Interviewer: The target is an Asp23/Gls24 family envelope stress response protein from Kineococcus, possibly one domain of it, and the binder is an antibody Fv. Residues are numbered straight along each chain as shown, not by an antibody scheme.
Target sequence: MSSETRSPGEDVLDLATAALRAHTESGWVVVRAEVLERVRRAFRPADPVLGRHGAGEFLLNGNVLVTELRPAVDAVPAASALAISCATDDEHRLRTVVVDVAAGFGAHLPSVGRAVRVAVLERLREVLGAAAPDGGSVLVDVHVADVRA
Starting heavy and light variable domains: VH: DVQLQESGPSLVKPSQTLSLTCSVTGDSISSSIWSWIRKFPGNRLEYMGYVFFSGSTYYNPSLKSRISITRDTSKNQYYLDLNSVTTEDTATYYCANNGLNYWGQGTLVTVSA VL: DIVLTQSPATLSVTPGNSVSLSCRASQSVRNFLHWYQQKSHESPRLLIKAASTLESGIPSRFSGSGSGTDFTLSINSVETEDFGMYFCQQYKTNLVTFGGGTKLEIK

Here is the predicted structure of the unmutated complex.
């Protein structure tokens, strides 16, 4: 639980907090990039993710969680999921989700990113219930796809 | 209170499919995960897998080619199908909720010629 | 797979005495370990959650301790209703596994 074996989710939260306090554009860019990369490296699809529905808690396989989220991303116009990565803490709570999205050529990238983030967060609330992370925990990295018709 | 009840045949012949039903009352299977566990003669317990409320499943790798867990939310029931059974599948089968704190009574299924 | 080894296989005790049951994991499961009781012809009953948290409705004579690979279930002043099988169960990974059990019987 304590300081020596920090989960990826706890590390990510600390980084995000530091960036907010720094209030610099370059600080934001560096911290965001490090957060994305750390989550991608740390994701173990077989590891459990905590959910809470009704009367009880459950542990959902990370692969099953990704399978639940992918259609929500793909339903966003001009978006398709490239990868979904998750970081959890020492109690299996989901702390950060990184969504790598291919956006169609000519798409308004910030709008695609926001729509994907909303769709993923909504699905997370349905899947994990009360254990779903807050909106700041879903990070969308939008990649411009090569020319698509 | 959640209550779970297994039902199905008590005798199955080798090579057939073992099919069981878990009926749930006091909670809805439209949320959370719902599990199957079995206990072999000699008291060894084996987790078999679950169905998630969306229909997604997780199966014990040792069973993955033979097992299917499905659900019917309108009946508040979920199901176990285990294909190509052998005498080694003789066990007491339990259904259980997400926290494994509510279990059915268990049903003994014997596989024999 | 994470293997849970329980010892002893059988433990004989006179009612009123205290006992400790051991569960050892093949790799660290941190505190993701439950203890169950199963009496003849009954379903397993959850006793201890997360290594040390007593489940609601379970008598306070039951307690759990340990973390990582070594876990203990303790029963202070064993009562006749406590005889039966005891299992540990890990949930560190999605492939839940159970120990082989300890039979608690009257001496």
């Amino acid at each position: 639980m304590s300081s020596e074996t920090r989960s990826p989710g706890e590390d990510v939260l600390d980084l995000a907090t530091a960036a907010l306090r720094a209030h610099t554009e370059s600080g934001w860019v560096v911290v965001r990039a490090e957060v994305l990369e750390r989550v991608r490296r740390a994701f173990r699809p077989a590891d459990p993710v905590l959910g809470r529905h009704g009367a009880g808690e459950f542990l959902l396989n990370g692969n099953v969680l990704v399978t639940e989220l992918r259609p929500a991303v793909d339903a966003v116009p001009a978006a398709s999921a490239l990868a979904i990565s998750c970081a959890t803490d020492d109690e299996h709570r989901l702390r950060t989700v990184v969504v790598d999205v291919a956006a169609g050529f000519g798409a308004h990238l910030p709008s695609v990113g926001r729509a994907v983030r909303v769709a993923v967060l909504e699905r997370l609330r349905e899947v994990l219930g009360a254990a779903a992370p807050d909106g700041g925990s879903v990070l969308v990295d939008v990649h411009v796809a090569d020319v698509r018709a | 209170d959640v209550q779970l009840q297994e039902s199905g045949p008590s005798l199955v012949k080798p090579s057939q499919t073992l099919s069981l039903t878990c009926s749930v009352t006091g909670d809805s299977i439209s949320s959370s995960i719902w599990s199957w566990i079995r206990k072999f003669p000699g008291n060894r317990l084996e987790y078999m897998g679950y169905v998630f409320f969306s229909g997604s499943t997780y199966y014990n790798p040792s069973l993955k080619s033979r097992i299917s867990i499905t659900r019917d939310t309108s009946k508040n029931q979920y199901y176990l199908d285990l294909n190509s059974v052998t005498t080694e599948d003789t066990a007491t089968y339990y259904c259980a909720n997400n926290g494994l704190n509510y279990w059915g009574q268990g049903t003994l299924v014997t596989v024999s010629a | 797979d994470i293997v849970l080894t329980q010892s002893p296989a059988t433990l004989s005790v006179t009612p009123g005495n205290s006992v400790s049951l051991s569960c050892r994991a093949s790799q660290s499961v941190r505190n993701f370990l439950h203890w169950y009781q199963q009496k003849s012809h009954e379903s397993p009953r959850l006793l201890i959650k997360a290594a040390s948290t007593l489940e609601s409705g379970i008598p306070s004579r039951f307690s759990g301790s340990g973390s990582g690979t070594d876990f203990t279930l303790s029963i202070n002043s064993v009562e006749t209703e406590d005889f039966g099988m005891y299992f540990c169960q890990q949930y560190k990974t999605n492939l839940v596994t159970f120990g082989g059990g300890t039979k608690l019987e009257i001496k």
How does the starting design sit?

Designer: Everything here is computed, not measured: the structures are models, and each verdict on binding is a prediction drawn from a score of the modelled interface. In the model, the heavy chain covers the target's F58 and L60, with H53 and V127 nearby. Heavy F52 is central, packing against F58, L60, E68 and V127. Heavy S54 and S56 hydrogen-bond to the target's E68, and heavy N98 reaches the backbone of E57. The light chain takes the other side: Y91 on L59, N94 on P48 and N61, F32 on H92, and R30 in a salt bridge with D90.

Interviewer: Trial 1 is heavy I33T, in CDR-H1. What happens?

Designer: The predicted effect is negative, so the starting design remains the incumbent. I33 packs on the target's F58, while T33 has no placement the model can be trusted on. Threonine is smaller and more polar, which probably suits an aromatic neighbour less well.

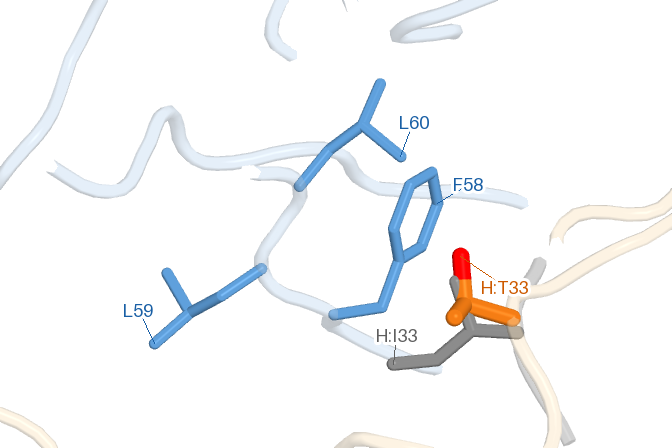
Heavy I33T, old side chain gray and new one orange, with target residues F58, L59 and L60 in blue. Here and below, any dashes link polar atoms that lie close in one sampled model; the text counts only contacts that most of the models share.

Interviewer: Trial 2 moves to CDR-H2, with heavy S56L. How does it fare?

Designer: Computed binding goes down, and the incumbent stays. S56 hydrogen-bonds to the target's E68; the position of L56 is unclear in the model. Leucine's side chain can't form that bond, a likely reason for the loss beside a charged residue.

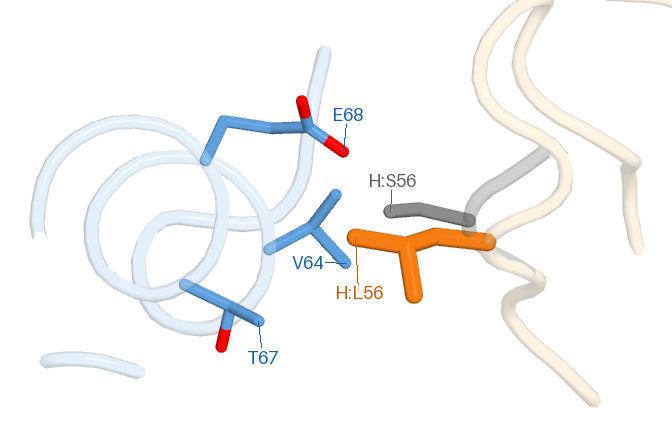
Heavy S56L beside target residues V64, T67 and E68.

Interviewer: Trial 3 puts an aromatic at the same place: heavy S56W.

Designer: It is inferior by the score, and S56 is kept. Again the serine's hydrogen bond to E68 is the contact at stake, and W56 isn't reliably placed. A large, mostly nonpolar ring seems a poor match for that acidic side chain.

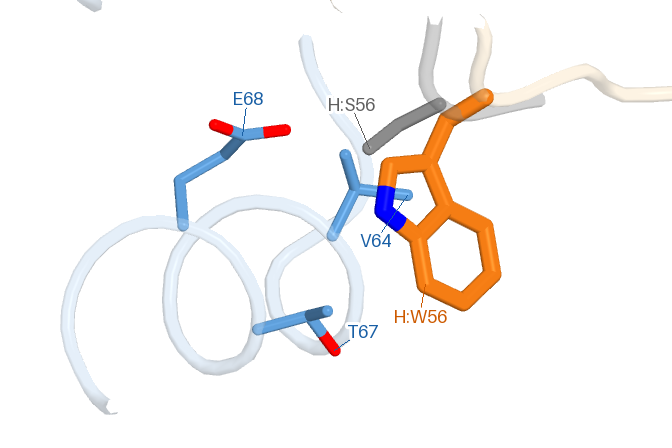
Heavy S56W beside target residues V64, T67 and E68.

Interviewer: Trial 4 turns to the light chain's CDR-L3, with the mutation N94V.

Designer: This one is predicted to bind more weakly, so N94 stays in the incumbent. N94 packs on the target's P48 and N61. V94 can't be located with confidence, but its side chain offers no hydrogen bond to polar N61, which may count against it.

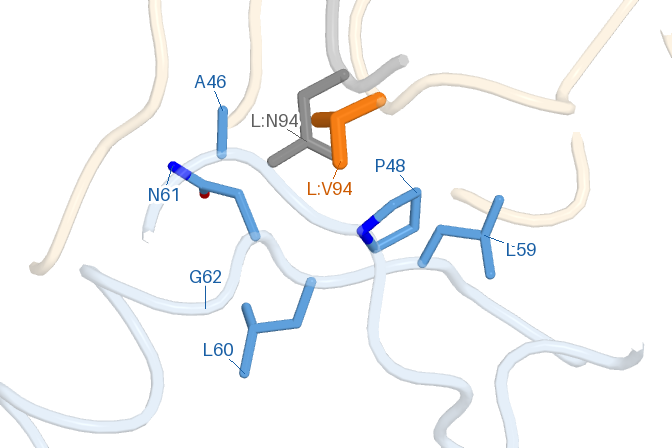
Light N94V with target residues A46, P48, L59, L60, N61 and G62.

Interviewer: Trial 5 is heavy N98Q, in CDR-H3. Same amide group, longer side chain. The result?

Designer: Negative, by prediction, and the incumbent is unchanged. The side chain of N98 hydrogen-bonds to the backbone of the target's E57 and packs on F58. Q98 has no dependable pose. Since the chemistry is so similar, the extra length is the natural suspect.

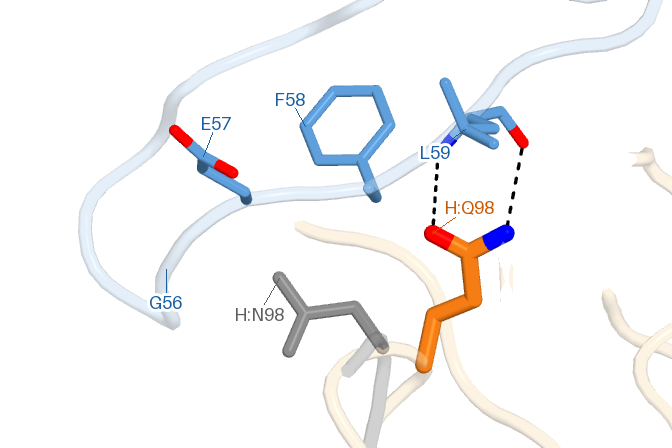
Heavy N98Q with target residues G56, E57, F58 and L59.

Interviewer: Trial 6 stays there with heavy N98Y.

Designer: Computed binding drops by a large margin, so N98 remains. The same contacts with E57 and F58 are in play, and the model leaves Y98 unresolved. The ring is much bulkier than asparagine, and crowding is a plausible cause.

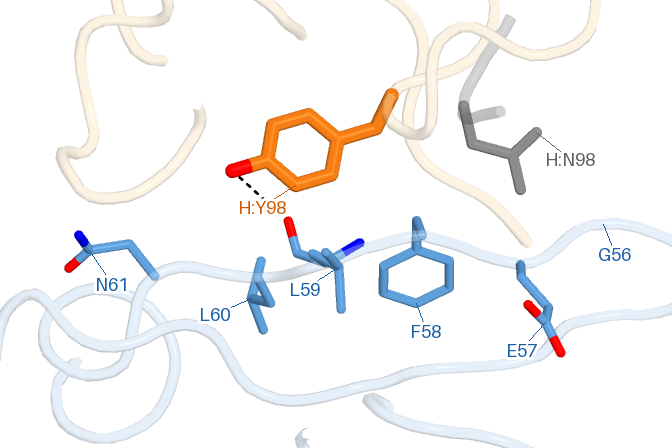
Heavy N98Y with target residues G56, E57, F58, L59, L60 and N61.

Interviewer: Trial 7 is heavy Y58E, back in CDR-H2.

Designer: The mutation is predicted to weaken binding, and it isn't carried forward. Y58 only grazes the target's N61 in this model, and E58 has no clear position. Swapping an aromatic ring for a negative charge may cost something, but such slight contact doesn't really explain the result.

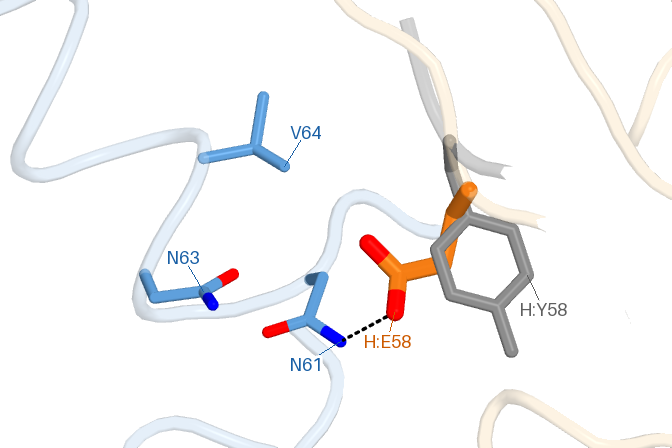
Heavy Y58E with target residues N61, N63 and V64.

Interviewer: In trial 8, heavy S32N changes CDR-H1.

Designer: By the score it is inferior to the incumbent, which keeps S32. That serine packs on the target's F58, and its backbone hydrogen-bonds to H53. N32 isn't placed with any certainty. Asparagine is larger, so a tight fit could be the problem.

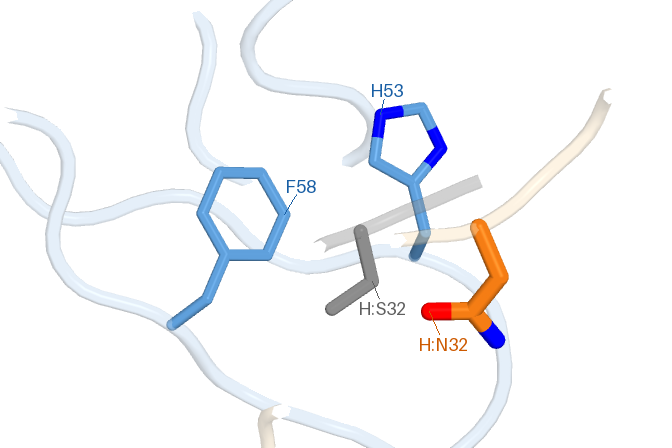
Heavy S32N with target residues H53 and F58.

Interviewer: Trial 9 returns to position 98, now with heavy N98F.

Designer: Much weaker binding is predicted, and N98 holds its place. Asparagine's bond to the E57 backbone is something phenylalanine's side chain can't make, and F98 has no reliable pose. Bulk is again a likely factor, even with the target's aromatic F58 close by.

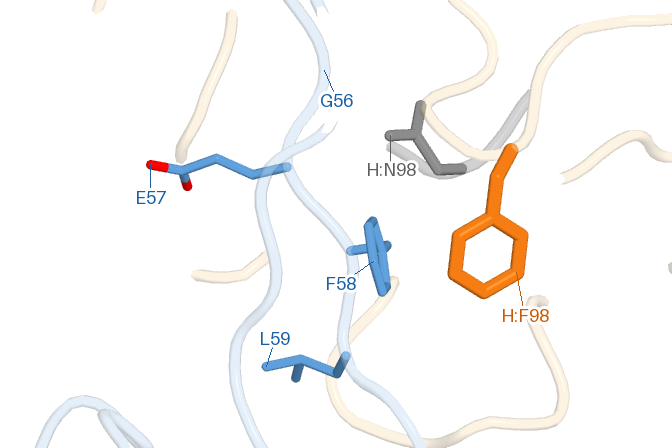
Heavy N98F with target residues G56, E57, F58 and L59.

Interviewer: Trial 10 is heavy S32T, which keeps the hydroxyl and adds a methyl.

Designer: Even so, the predicted effect is negative, and the incumbent stands. The contacts at risk are those S32 makes with H53 and F58; T32 can't be positioned confidently. As with N32, the added size is a reasonable guess at the cause.

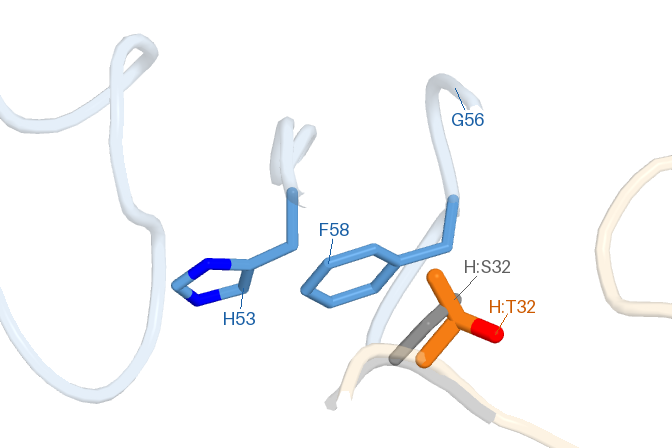
Heavy S32T with target residues H53, G56 and F58.

Interviewer: Trial 11 is light N94S, at the CDR-L3 position where valine was tried.

Designer: Computed binding goes up by a wide margin, and N94S becomes part of the new incumbent. N94 packed on P48 and N61. S94 still packs on N61, adds a hydrogen bond to it, and bonds to the target's A46 through both its side chain and its backbone. A small polar residue probably lets the loop settle closer here.

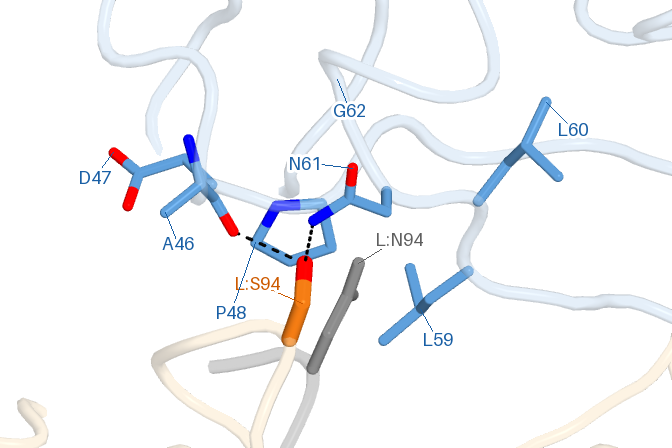
Light N94S with target residues A46, D47, P48, L59, L60, N61 and G62.

Interviewer: With light S94 in place, trial 12 tests heavy N98G.

Designer: It is far superior by the score, so the incumbent now carries both light S94 and heavy G98. The side-chain bond to E57 is gone, and G98 makes only slight contact with E57 and F58. Next to it, though, heavy G99 gains a backbone-to-backbone hydrogen bond with E57. Removing the side chain probably makes room for that approach.

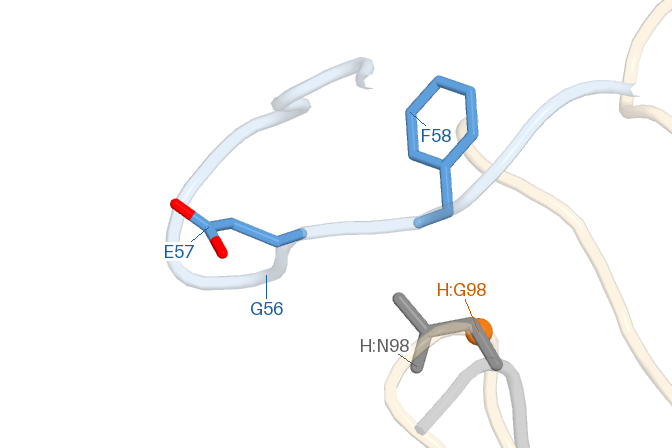
Heavy N98G with target residues G56, E57 and F58.

Interviewer: Trial 13 is heavy Y58H, on that updated design.

Designer: Weaker binding is predicted, and Y58 stays. Y58 now packs on the target's N61. H58 packs there too and adds a hydrogen bond, and heavy Y50 gains one to N61 while light S94 loses its own. That tally doesn't account for the decline.

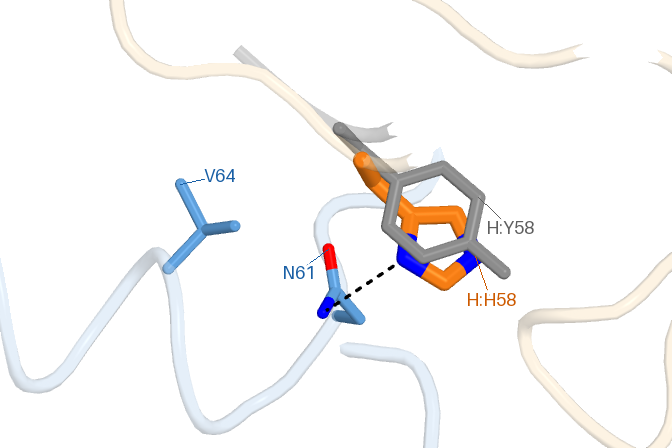
Heavy Y58H with target residues N61 and V64.

Interviewer: Trial 14 places a long, positively charged side chain at position 98: heavy G98K.

Designer: The predicted effect is strongly negative, and G98 is retained. Glycine touches E57 and F58 only lightly, while K98 has no trustworthy pose. Lysine's charge is opposite to that of the target's E57, yet this doesn't rescue it; its size is the likelier issue.

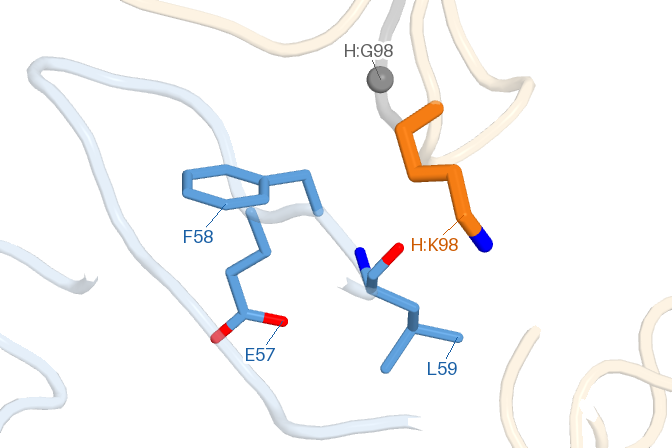
Heavy G98K, laid onto the earlier design's pose, with target residues E57, F58 and L59.

Interviewer: Trial 15 is light R30I, in CDR-L1.

Designer: Computed binding is about level, so the incumbent keeps R30. Arginine packs on the target's D90 and forms a salt bridge with it; I30 scarcely meets D90. The salt bridge therefore seems to contribute little to the prediction, perhaps because it sits at the margin.

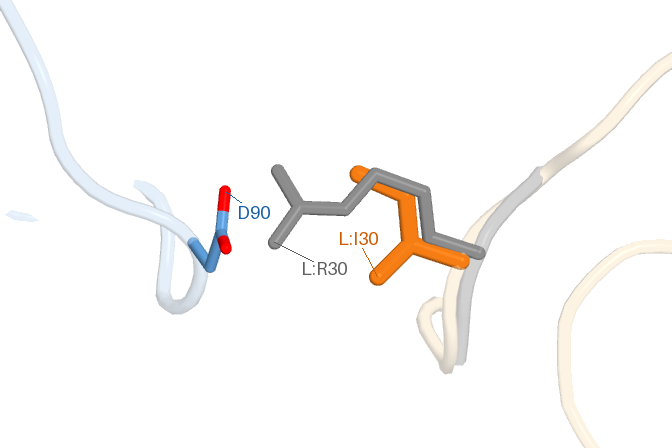
Light R30I with target residue D90.

Interviewer: Trial 16 is heavy I33Y, at the CDR-H1 position where threonine was tested.

Designer: Predicted binding is far weaker, and I33 remains. I33 packs on F58 alone, whereas Y33 packs on F58, L59 and L60 and its side chain hydrogen-bonds to the L59 backbone. Light K92 also gains a backbone hydrogen bond to the target's H92. More contacts, worse score: the listed contacts don't explain it.

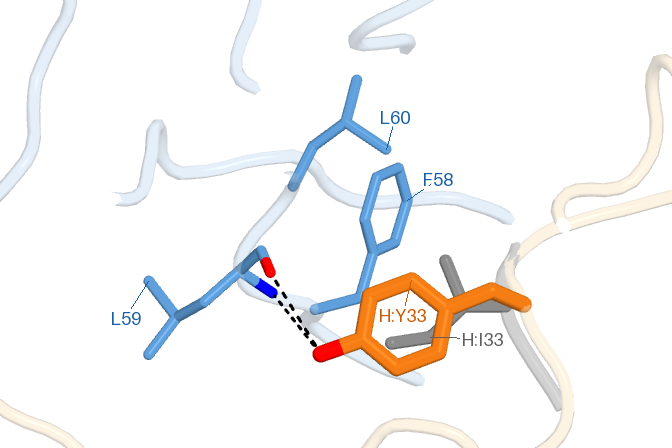
Heavy I33Y with target residues F58, L59 and L60.

Interviewer: Trial 17 is light S94G.

Designer: There is no real change in the prediction, so S94 is kept. S94 uses its side chain to bond to the A46 backbone and to N61. G94 makes both links through its own backbone instead, and heavy Y50 picks up packing and a hydrogen bond with N61. These replacements may offset the lost hydroxyl.

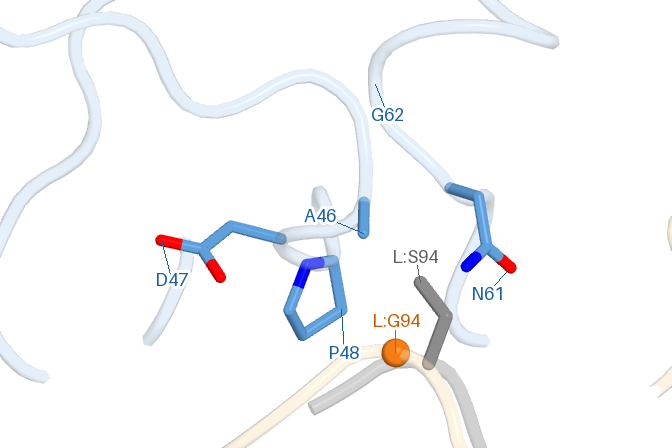
Light S94G with target residues A46, D47, P48, N61 and G62.

Interviewer: Which design finishes best?

Designer: The one carrying light N94S and heavy N98G, predicted to bind far more tightly than the start.
Final heavy and light variable domains: VH: DVQLQESGPSLVKPSQTLSLTCSVTGDSISSSIWSWIRKFPGNRLEYMGYVFFSGSTYYNPSLKSRISITRDTSKNQYYLDLNSVTTEDTATYYCANGGLNYWGQGTLVTVSA VL: DIVLTQSPATLSVTPGNSVSLSCRASQSVRNFLHWYQQKSHESPRLLIKAASTLESGIPSRFSGSGSGTDFTLSINSVETEDFGMYFCQQYKTSLVTFGGGTKLEIK

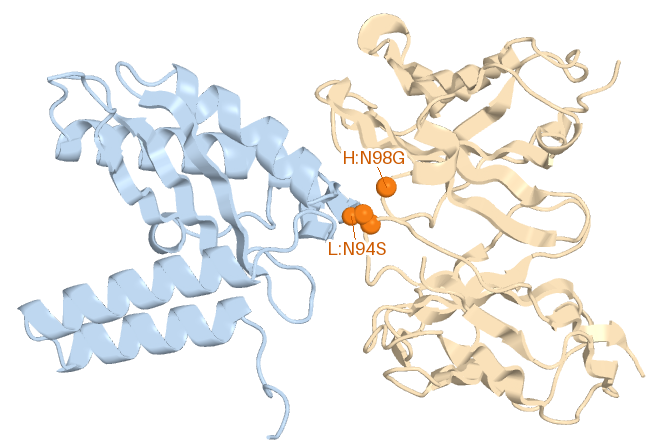
The whole final complex, target pale blue and binder pale orange, with the changed side chains as orange spheres.

Interviewer: What does this target want from a binder?

Designer: The predictions favor a heavy chain that covers F58 and L60 with nonpolar and aromatic side chains, F52 above all in the model, though F52 itself was never varied. At heavy 33, isoleucine beats both the smaller, polar threonine and the larger tyrosine. Heavy 32 favors serine over the slightly bigger asparagine and threonine.

Near E68, a small hydroxyl at heavy 56 is preferred to leucine or tryptophan. Heavy 58 favors tyrosine over glutamate and histidine, for reasons the contacts leave open.

Beside E57, the advice is to avoid bulk: glycine at heavy 98 does best, and glutamine, tyrosine, phenylalanine and lysine all lose. At light 94, facing A46 and N61, serine or glycine is favored; asparagine and valine look worse. Light R30's salt bridge with D90 appears optional.

The broader lesson is that extra contacts don't guarantee a better prediction. Both gains come from smaller side chains, with hydrogen bonds to the target's A46, N61 and E57 appearing alongside them. Whether any of these designs truly binds remains unknown.